# Designing a minibinder against a Bacillaceae replication protein

The target is a replication protein from Bacillaceae.

Target sequence: MAKYRMIQTNFWTNPIVSEEMTPEDKYFFLYLLTNPHTTQIGIYRITKKQMAFDTGYSIETIHSLMDRMDRHHDVIRYNPDTRELAIKNWGKYNLHKGGKPINDCIISELQEVQDTSLIPYI

Starting binder: QLSKEEEEEEIRKVIKEVRELLKEVKKKIEEVDDIEELKRIDERLERYLKRVEELLEKDGDDEELQRAGIRLYMYLIVVKSKIRKAA

Structure prediction before any mutation:
């Protein structure tokens, strides 16, 4: 069954995205928000090699883009030991306020997080 | 039975208290290593989670209350992980 991930249009009006990100930064950030490894909670496991394969960038370019996302733009956190990526403020952008009881999925995903220090950032 | 207005006031009060607690916990959590302080934080988070779950039984569709419960659970995972590492 096909899986999808919606992006709010205010992605484009976020000042970091609109004023500070290069076109390459924007493409890569959109990739991180929408790839098949994403989860409901915004913490997911992915290798830099998988990022390179998915995007068509070299591994060296992925290292540079990841460093820009983490240290320069401050929009993600990445634990290279557990291979876990957290999208900062994910709940603000991607959790709907629809009130449906999706708590079991959210709780199950939270329980699988290895680096729990990532949890405060989502 | 209290009125729906009184229930709404209680819900808003609890949500506000949870937000303040989570703001405090977020500031402390990276720096706190004392296991007794971590256990006290755990106990406060547990008390509020039980209270939020009680209120959700009455008004399960309140979105702010649901989010408060999820955030309490998120920080309980963090605190319990730190307690295990400190033990």
């Amino acid at each position: 069954m096909a899986k999808y991930r919606m992006i709010q249009t205010n992605f484009w009006t976020n000042p970091i995205v609109s004023e500070e990100m290069t076109p390459e930064d924007k493409y890569f950030f959109l990739y991180l928000l929408t790839n098949p490894h994403t989860t409901q909670i915004g913490i997911y496991r992915i290798t830099k090699k998988q990022m390179a394969f998915d995007t068509g960038y070299s591994i060296e370019t992925i290292h540079s883009l990841m460093d820009r996302m983490d240290r320069h733009h401050d929009v993600i956190r990445y634990n290279p030991d557990t291979r876990e990526l957290a999208i900062k403020n994910w709940g603000k952008y991607n959790l709907h306020k629809g009130g449906k009881p999706i708590n079991d999925c959210i709780i199950s995903e939270l329980q699988e997080v290895q680096d729990t220090s990532l949890i405060p950032y989502i | 039975q209290l009125s729906k207005e009184e229930e709404e006031e209680e819900i808003r009060k609890v949500i506000k208290e949870v937000r303040e607690l989570l703001k405090e916990v977020k500031k402390k959590i990276e720096e706190v290593d004392d296991i007794e302080e971590l256990k006290r934080i755990d106990e406060r988070l547990e008390r509020y989670l039980k209270r939020v779950e009680e209120l959700l039984e009455k008004d399960g569709d309140d979105e702010e209350l649901q989010r408060a419960g999820i955030r309490l659970y998120m920080y309980l995972i963090v605190v319990k992980s730190k307690i295990r590492k400190a033990a």

Every structure here is predicted, and every verdict on binding is computed from those structures rather than measured.

## Design 1: Glu8Lys, Glu63Lys, Ile70Ala

These mutations are predicted to be severely damaging, leaving no reliable binding pose. In the starting design, which is the parent here, helix 3 rests Glu63 against the target's Lys97 and Ile70 against its Ile106, while Glu8 makes no consistent contact. Lys63 may repel Lys97, and alanine may be too small to cover Ile106.

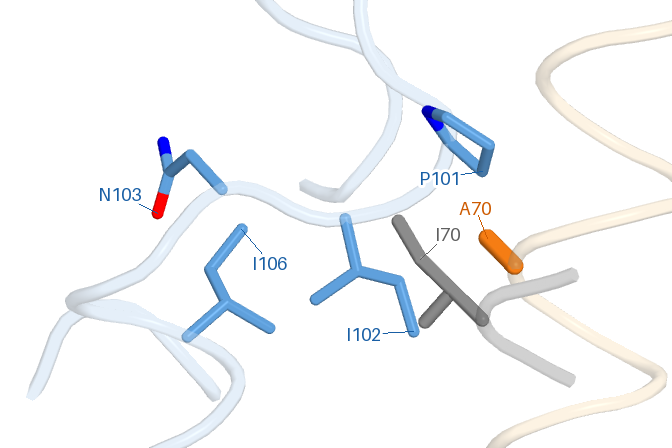
Ile70Ala near target Asn103 and Ile106, with the old side chain gray, the new one orange and target residues blue. Throughout, dashed lines are the polar contacts of just the one model drawn; some don't hold up in repeat predictions, and the text doesn't count them.

## Design 2: Glu30Asn, Tyr73Leu, Met74Ile

The trio is predicted to be highly damaging, and the binder cannot be placed with confidence. In the parent, Glu30 hydrogen-bonds to target Tyr121, Tyr73 touches Ile107 and Leu110 and hydrogen-bonds to Gln111, and Met74 lies against Leu110, Ile119 and Ile122. Branched isoleucine may lack methionine's reach into that hydrophobic patch, though any of the mutations could be responsible.

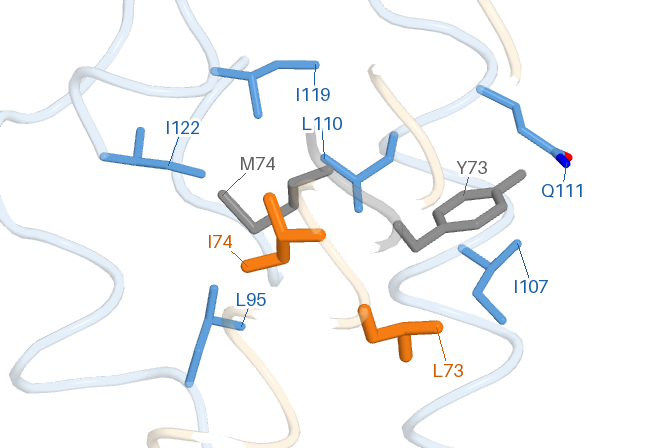
Met74Ile and Tyr73Leu near target Ile107, Leu110, Gln111, Ile119 and Ile122.

## Design 3: Arg67Tyr, Tyr73Asn

This pair is predicted to be advantageous, and it becomes the parent. Arg67 had no stable partner, whereas Tyr67 lies against the target's Gly91, Leu95 and His96, a plausible seat for a flat ring. Asn73 keeps only Ile107 of the old tyrosine's partners, while the binder's Ile77 picks up Gln111. The new ring at 67 may outweigh those losses, but the two effects cannot be separated.

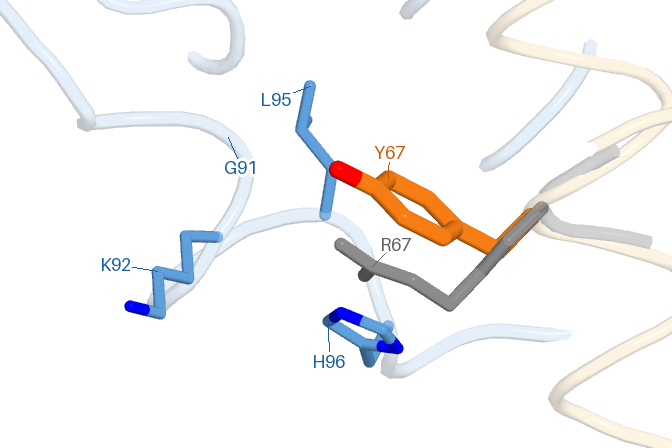
Arg67Tyr beside target Gly91, Leu95 and His96.

## Design 4: Gly60Glu, Gly69Arg

Replacing both glycines is predicted to be advantageous, and both mutations carry forward. Neither glycine held a lasting contact. Now Glu60, in the loop before helix 3, meets target Lys100, and Arg69 forms a salt bridge with Asp104 while leaning on Ile107. Each new charge complements its partner, and arginine also favors a helix more than glycine does. The binder's Gln66 gains Asn103, while Tyr67 loses Gly91.

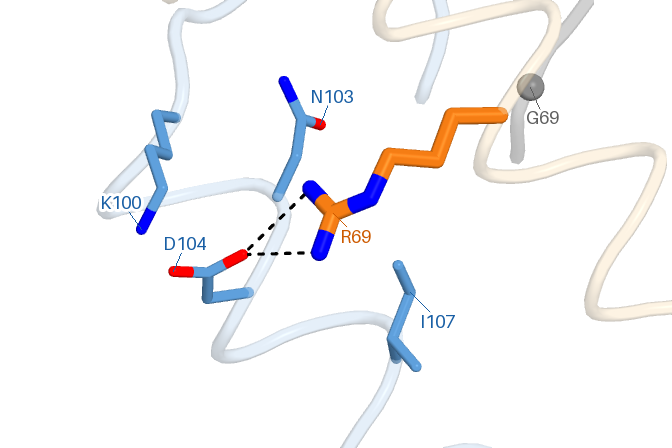
Gly69Arg near target Asn103, Asp104 and Ile107.

## Design 5: Arg69Met, Asn73Phe, Ile77Tyr

Together these are predicted to be very damaging. Neutral Met69 loses the salt bridge to target Asp104 and only grazes Asn103. Phe73 touches Ile107 as asparagine did. Tyr77 keeps isoleucine's partners, adding Thr116 and a hydrogen bond to the Gln111 backbone, but the binder's Val78 leaves Pro120. The lost charge and the extra bulk are both plausible causes.

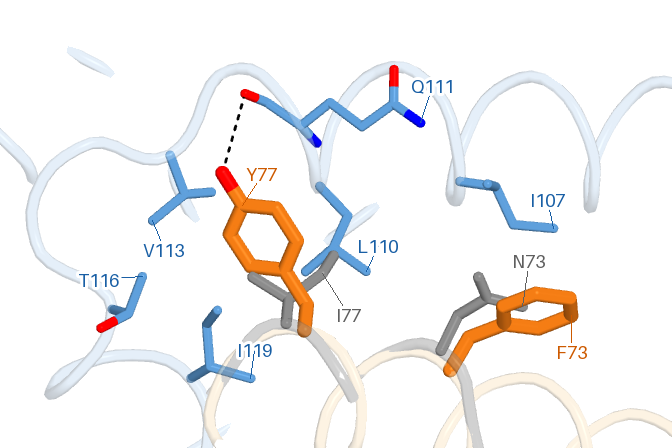
Ile77Tyr and Asn73Phe near target Ile107, Leu110, Gln111, Thr116 and Ile119.

## Design 6: Ile70Leu, Val78Lys

The predicted effect is severely damaging, with no dependable pose. The parent's Ile70 sits among target Asn103, Ile106 and Ile107, and Val78 covers Ile119 and Pro120. Lysine probably brings an unwelcome charge to that nonpolar surface. Leucine's different branching may also fit poorly at 70.

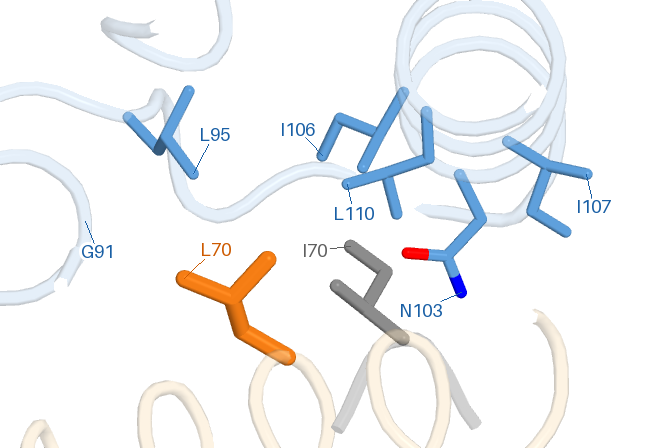
Ile70Leu near target Asn103, Ile106 and Ile107.

## Design 7: Tyr67Gly, Ser81Leu

These mutations are predicted to be damaging. Gly67 merely brushes target Leu95, His96 and Lys97, and Leu81 touches Thr116 without serine's hydrogen bond. The binder shifts, gaining a salt bridge from its Glu63 to Lys97 but losing the one from Arg69 to Asp104. The tyrosine ring may help hold helix 3 in position.

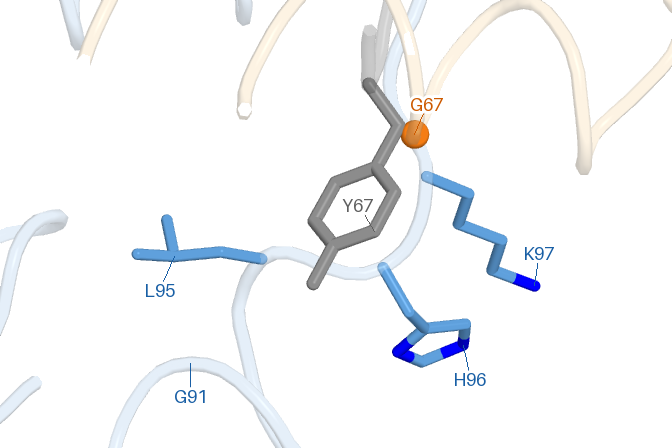
Tyr67Gly beside target Leu95, His96 and Lys97.

## Design 8: Gln66Ser, Arg69Lys, Asn73Val

All three together are predicted to be tolerated, with no clear gain, so the parent stays. Ser66 trades packing against target Gly99 and Asn103 for a hydrogen bond to Asn103, and Val73 keeps the Ile107 contact. Lys69 loses the Asp104 salt bridge and only skims Ile107. That bridge therefore looks dispensable here, though the retained positive charge may still help.

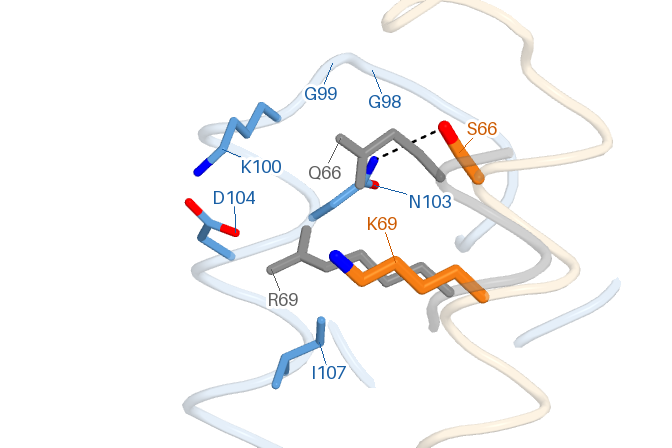
Gln66Ser and Arg69Lys near target Gly99, Asn103, Asp104 and Ile107.

## Design 9: Asp61Gly, Asn73Asp, Tyr75Phe

This combination is predicted to be damaging. In the binder's loop, Asp61 touched target Gly99 and hydrogen-bonded to the Lys100 backbone, and glycine does neither. Asp73 still meets Ile107, and Phe75 still meets Pro120. The lost loop anchor is the most visible explanation, although a new charge against hydrophobic Ile107 could also cost something.

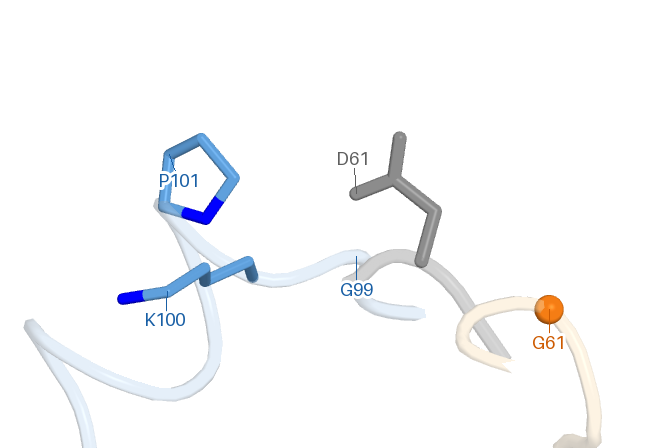
Asp61Gly near target Gly99, Lys100 and Pro101.

## Design 10: Arg69Leu, Val78Trp

Here the prediction is that the pair is damaging. Leu69 gives up both target Asp104 and Ile107, finding no regular partner. Trp78 keeps Pro120 but exchanges Ile119 for Thr116, which suggests the large ring cannot settle where valine does. The binder's Gln66 also loses Asn103.

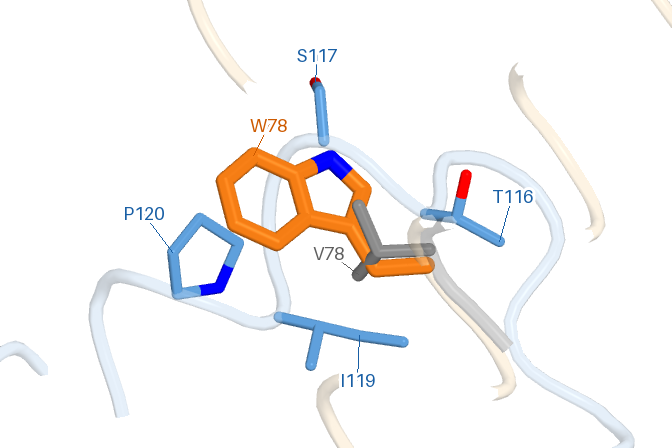
Val78Trp near target Thr116, Ile119 and Pro120.

## Design 11: Tyr67Val, Asn73Phe

Moving the aromatic ring from 67 to 73 is predicted to be damaging. Val67 keeps target His96 but no longer reaches Leu95. Phe73 extends from Ile107 to Leu110 and Gln111, while the binder's Ile77 loses Gln111. This roughly reverses Design 3 and suggests that a ring is more useful at 67.

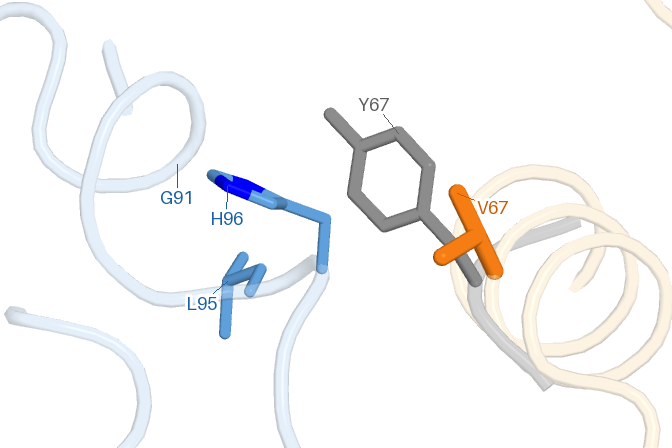
Tyr67Val beside target Leu95 and His96.

## Design 12: Leu22Val, Lys50Ala, Asp61Asn

This set is predicted to be advantageous, and all three mutations enter the parent. Positions 22 and 50, in helices 1 and 2, have no persistent target contact before or after. Asn61 keeps aspartate's contact with target Gly99 and its hydrogen bond to the Lys100 backbone. Nearby, the binder's Glu63 gains Lys97 and Gly98, including a hydrogen bond to the Gly98 backbone. The loop may be seated better, but the contacts do not reveal which mutation is responsible.

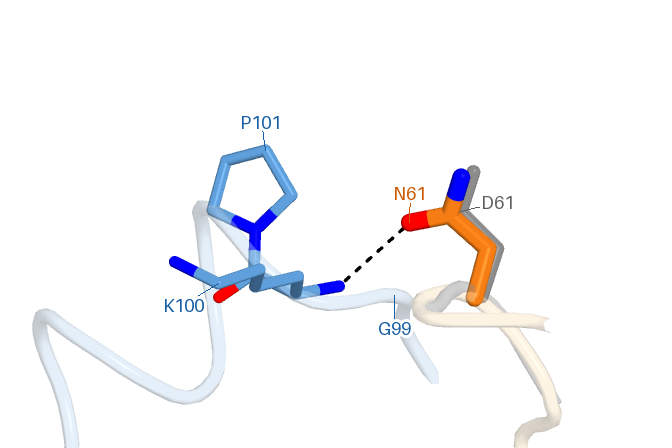
Asp61Asn near target Gly99, Lys100 and Pro101.

## Design 13: Tyr67Trp, Ile70Ser, Ile77Tyr

These changes are predicted to be strongly damaging. Trp67 keeps target His96 but loses Leu95, and small, polar Ser70 makes only glancing contact with Leu95 and Ile106. Tyr77 adds Thr116 and a hydrogen bond to the Leu110 backbone. The binder shifts, and its Glu60 and Asn61 let go of Gly99 and Lys100. As in Design 5, extra contacts at 77 do not rescue the combination.

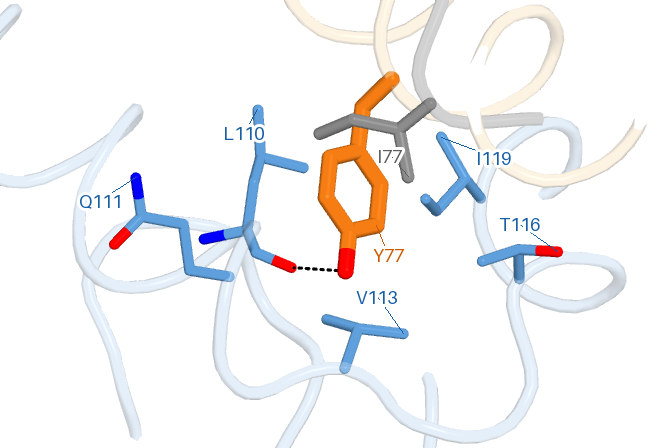
Ile77Tyr near target Leu110, Gln111, Thr116 and Ile119.

## Design 14: Glu63Gln, Gln66Ile, Arg71Gln

The result is predicted to be highly damaging. Gln63 loses glutamate's hydrogen bond to target Gly98 and has only faint contact with His96 through Gly98. Ile66 keeps Asn103, hydrogen-bonding to it through its own backbone, but drops Gly99. Position 71 has no steady partner either way. The binder's Glu60 and Asn61 also lose their hold, suggesting that these neighboring contacts depend on one another.

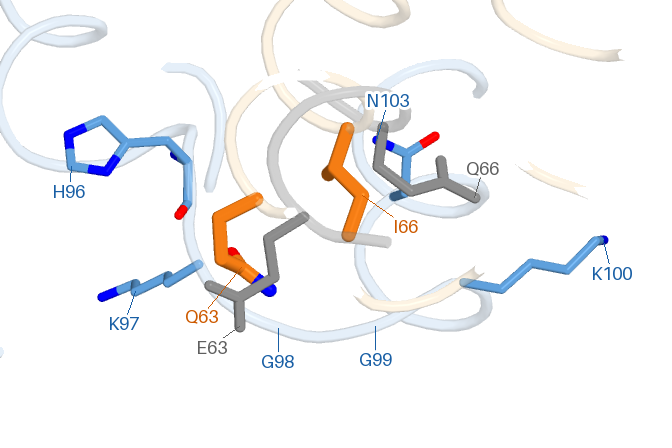
Gln66Ile and Glu63Gln near target Lys97, Gly98, Gly99 and Asn103.

## Design 15: Ile70Tyr, Ile77His, Ser81His

Introducing these rings is predicted to be severely damaging, and no credible pose emerges. The parent's Ile70 fits against target Asn103, Ile106 and Ile107, Ile77 against Leu110, Gln111 and Ile119, and Ser81 hydrogen-bonds to Thr116. Bulkier, partly polar replacements along one face of helix 3 may keep it from lying flat.

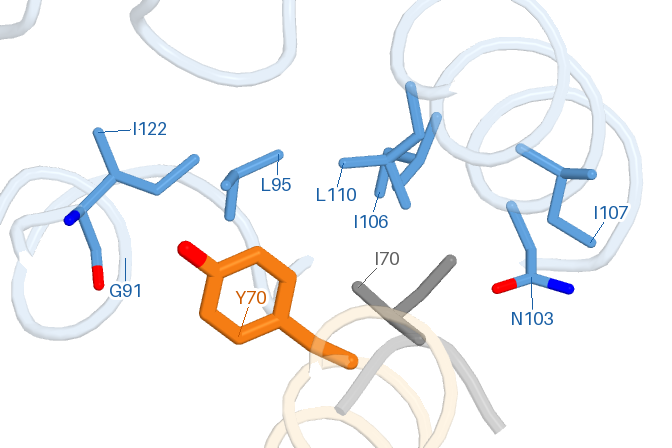
Ile70Tyr near target Leu95, Asn103, Ile106 and Ile107.

## Design 16: Ile70Ser, Tyr75Phe

This pair is predicted to be very damaging. Ser70 abandons target Asn103, Ile106 and Ile107 for Leu95, while Phe75 preserves the Pro120 contact. The binder's Gln66 and Arg69 find new hydrogen bonds, but Glu60 and Asn61 lose their grip. Serine is the likelier cause, since it removes hydrophobic packing, though Tyr75Phe also appears in the damaging Design 9.

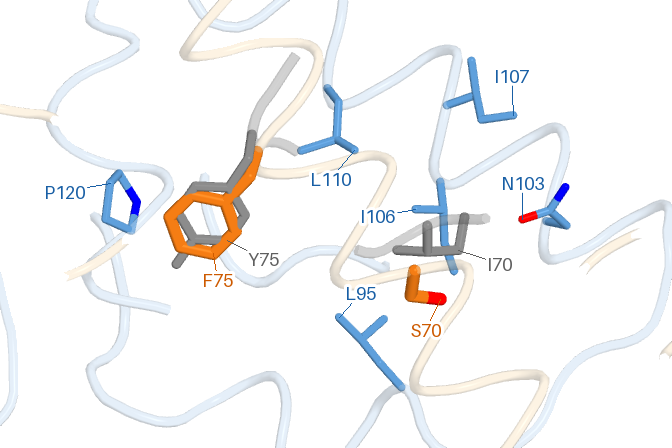
Ile70Ser and Tyr75Phe near target Leu95, Ile106, Ile107 and Pro120.

## Design 17: Glu63Tyr, Ser81Asp

Both mutations together are predicted to be tolerated, and the parent is unchanged. Tyr63 exchanges target Lys97 and Gly98 for His96, to which the binder's Glu64 now hydrogen-bonds. These gains may offset the lost Gly98 bond. Asp81 maintains serine's packing and hydrogen bond with Thr116.

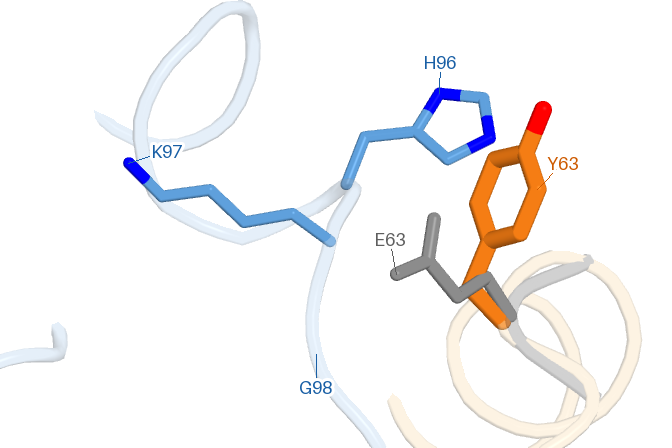
Glu63Tyr near target His96, Lys97 and Gly98.

## The final design

Design 12 is the best overall, with a confidently modelled interface and a large predicted advantage over the start. It carries Leu22Val, Lys50Ala, Gly60Glu, Asp61Asn, Arg67Tyr, Gly69Arg and Tyr73Asn.

Final binder: QLSKEEEEEEIRKVIKEVRELVKEVKKKIEEVDDIEELKRIDERLERYLARVEELLEKDENDEELQYARIRLNMYLIVVKSKIRKAA

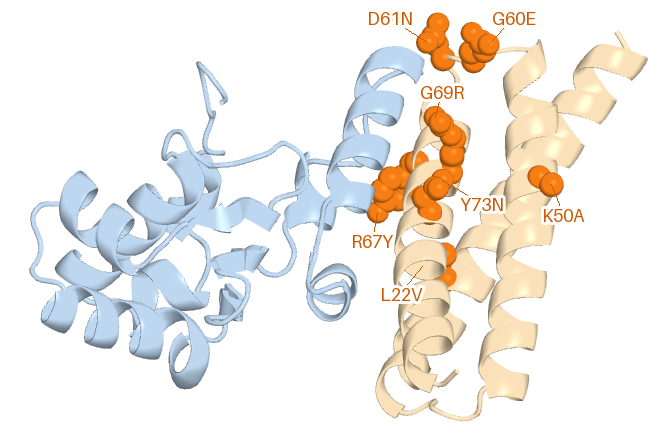
The final complex, with the target pale blue, the binder pale orange and side chains that differ from the start as orange spheres.

## What this target wants

Mutations always came in groups, so these preferences are inferences. The predictions favor a compact hydrophobic stripe along binder helix 3: Ile70 against target Ile106 and Ile107, then Met74, Ile77 and Val78 across the patch formed by Leu110, Ile119, Pro120 and Ile122. Binder Tyr75 also rests on Pro120. Every design that replaces Ile70 is predicted to be far worse, even with leucine.

Around that stripe, the predictions favor tyrosine at binder position 67 against target Leu95 and His96, and a positive charge at 69 near Asp104. A modest side chain such as asparagine or valine suffices at 73, and serine or aspartate at 81 can hydrogen-bond to Thr116. Binder Glu60, Asn61, Glu63 and Gln66 hold the target stretch from Lys97 to Asn103, partly through its backbone, with some room for alternatives at 63 and 66.

The predictions argue against large rings at binder positions 77 and 78, lysine at 78, hydrophobic replacements at 69, shrinking the side chain at 67, and losing the hydrogen bond at 61.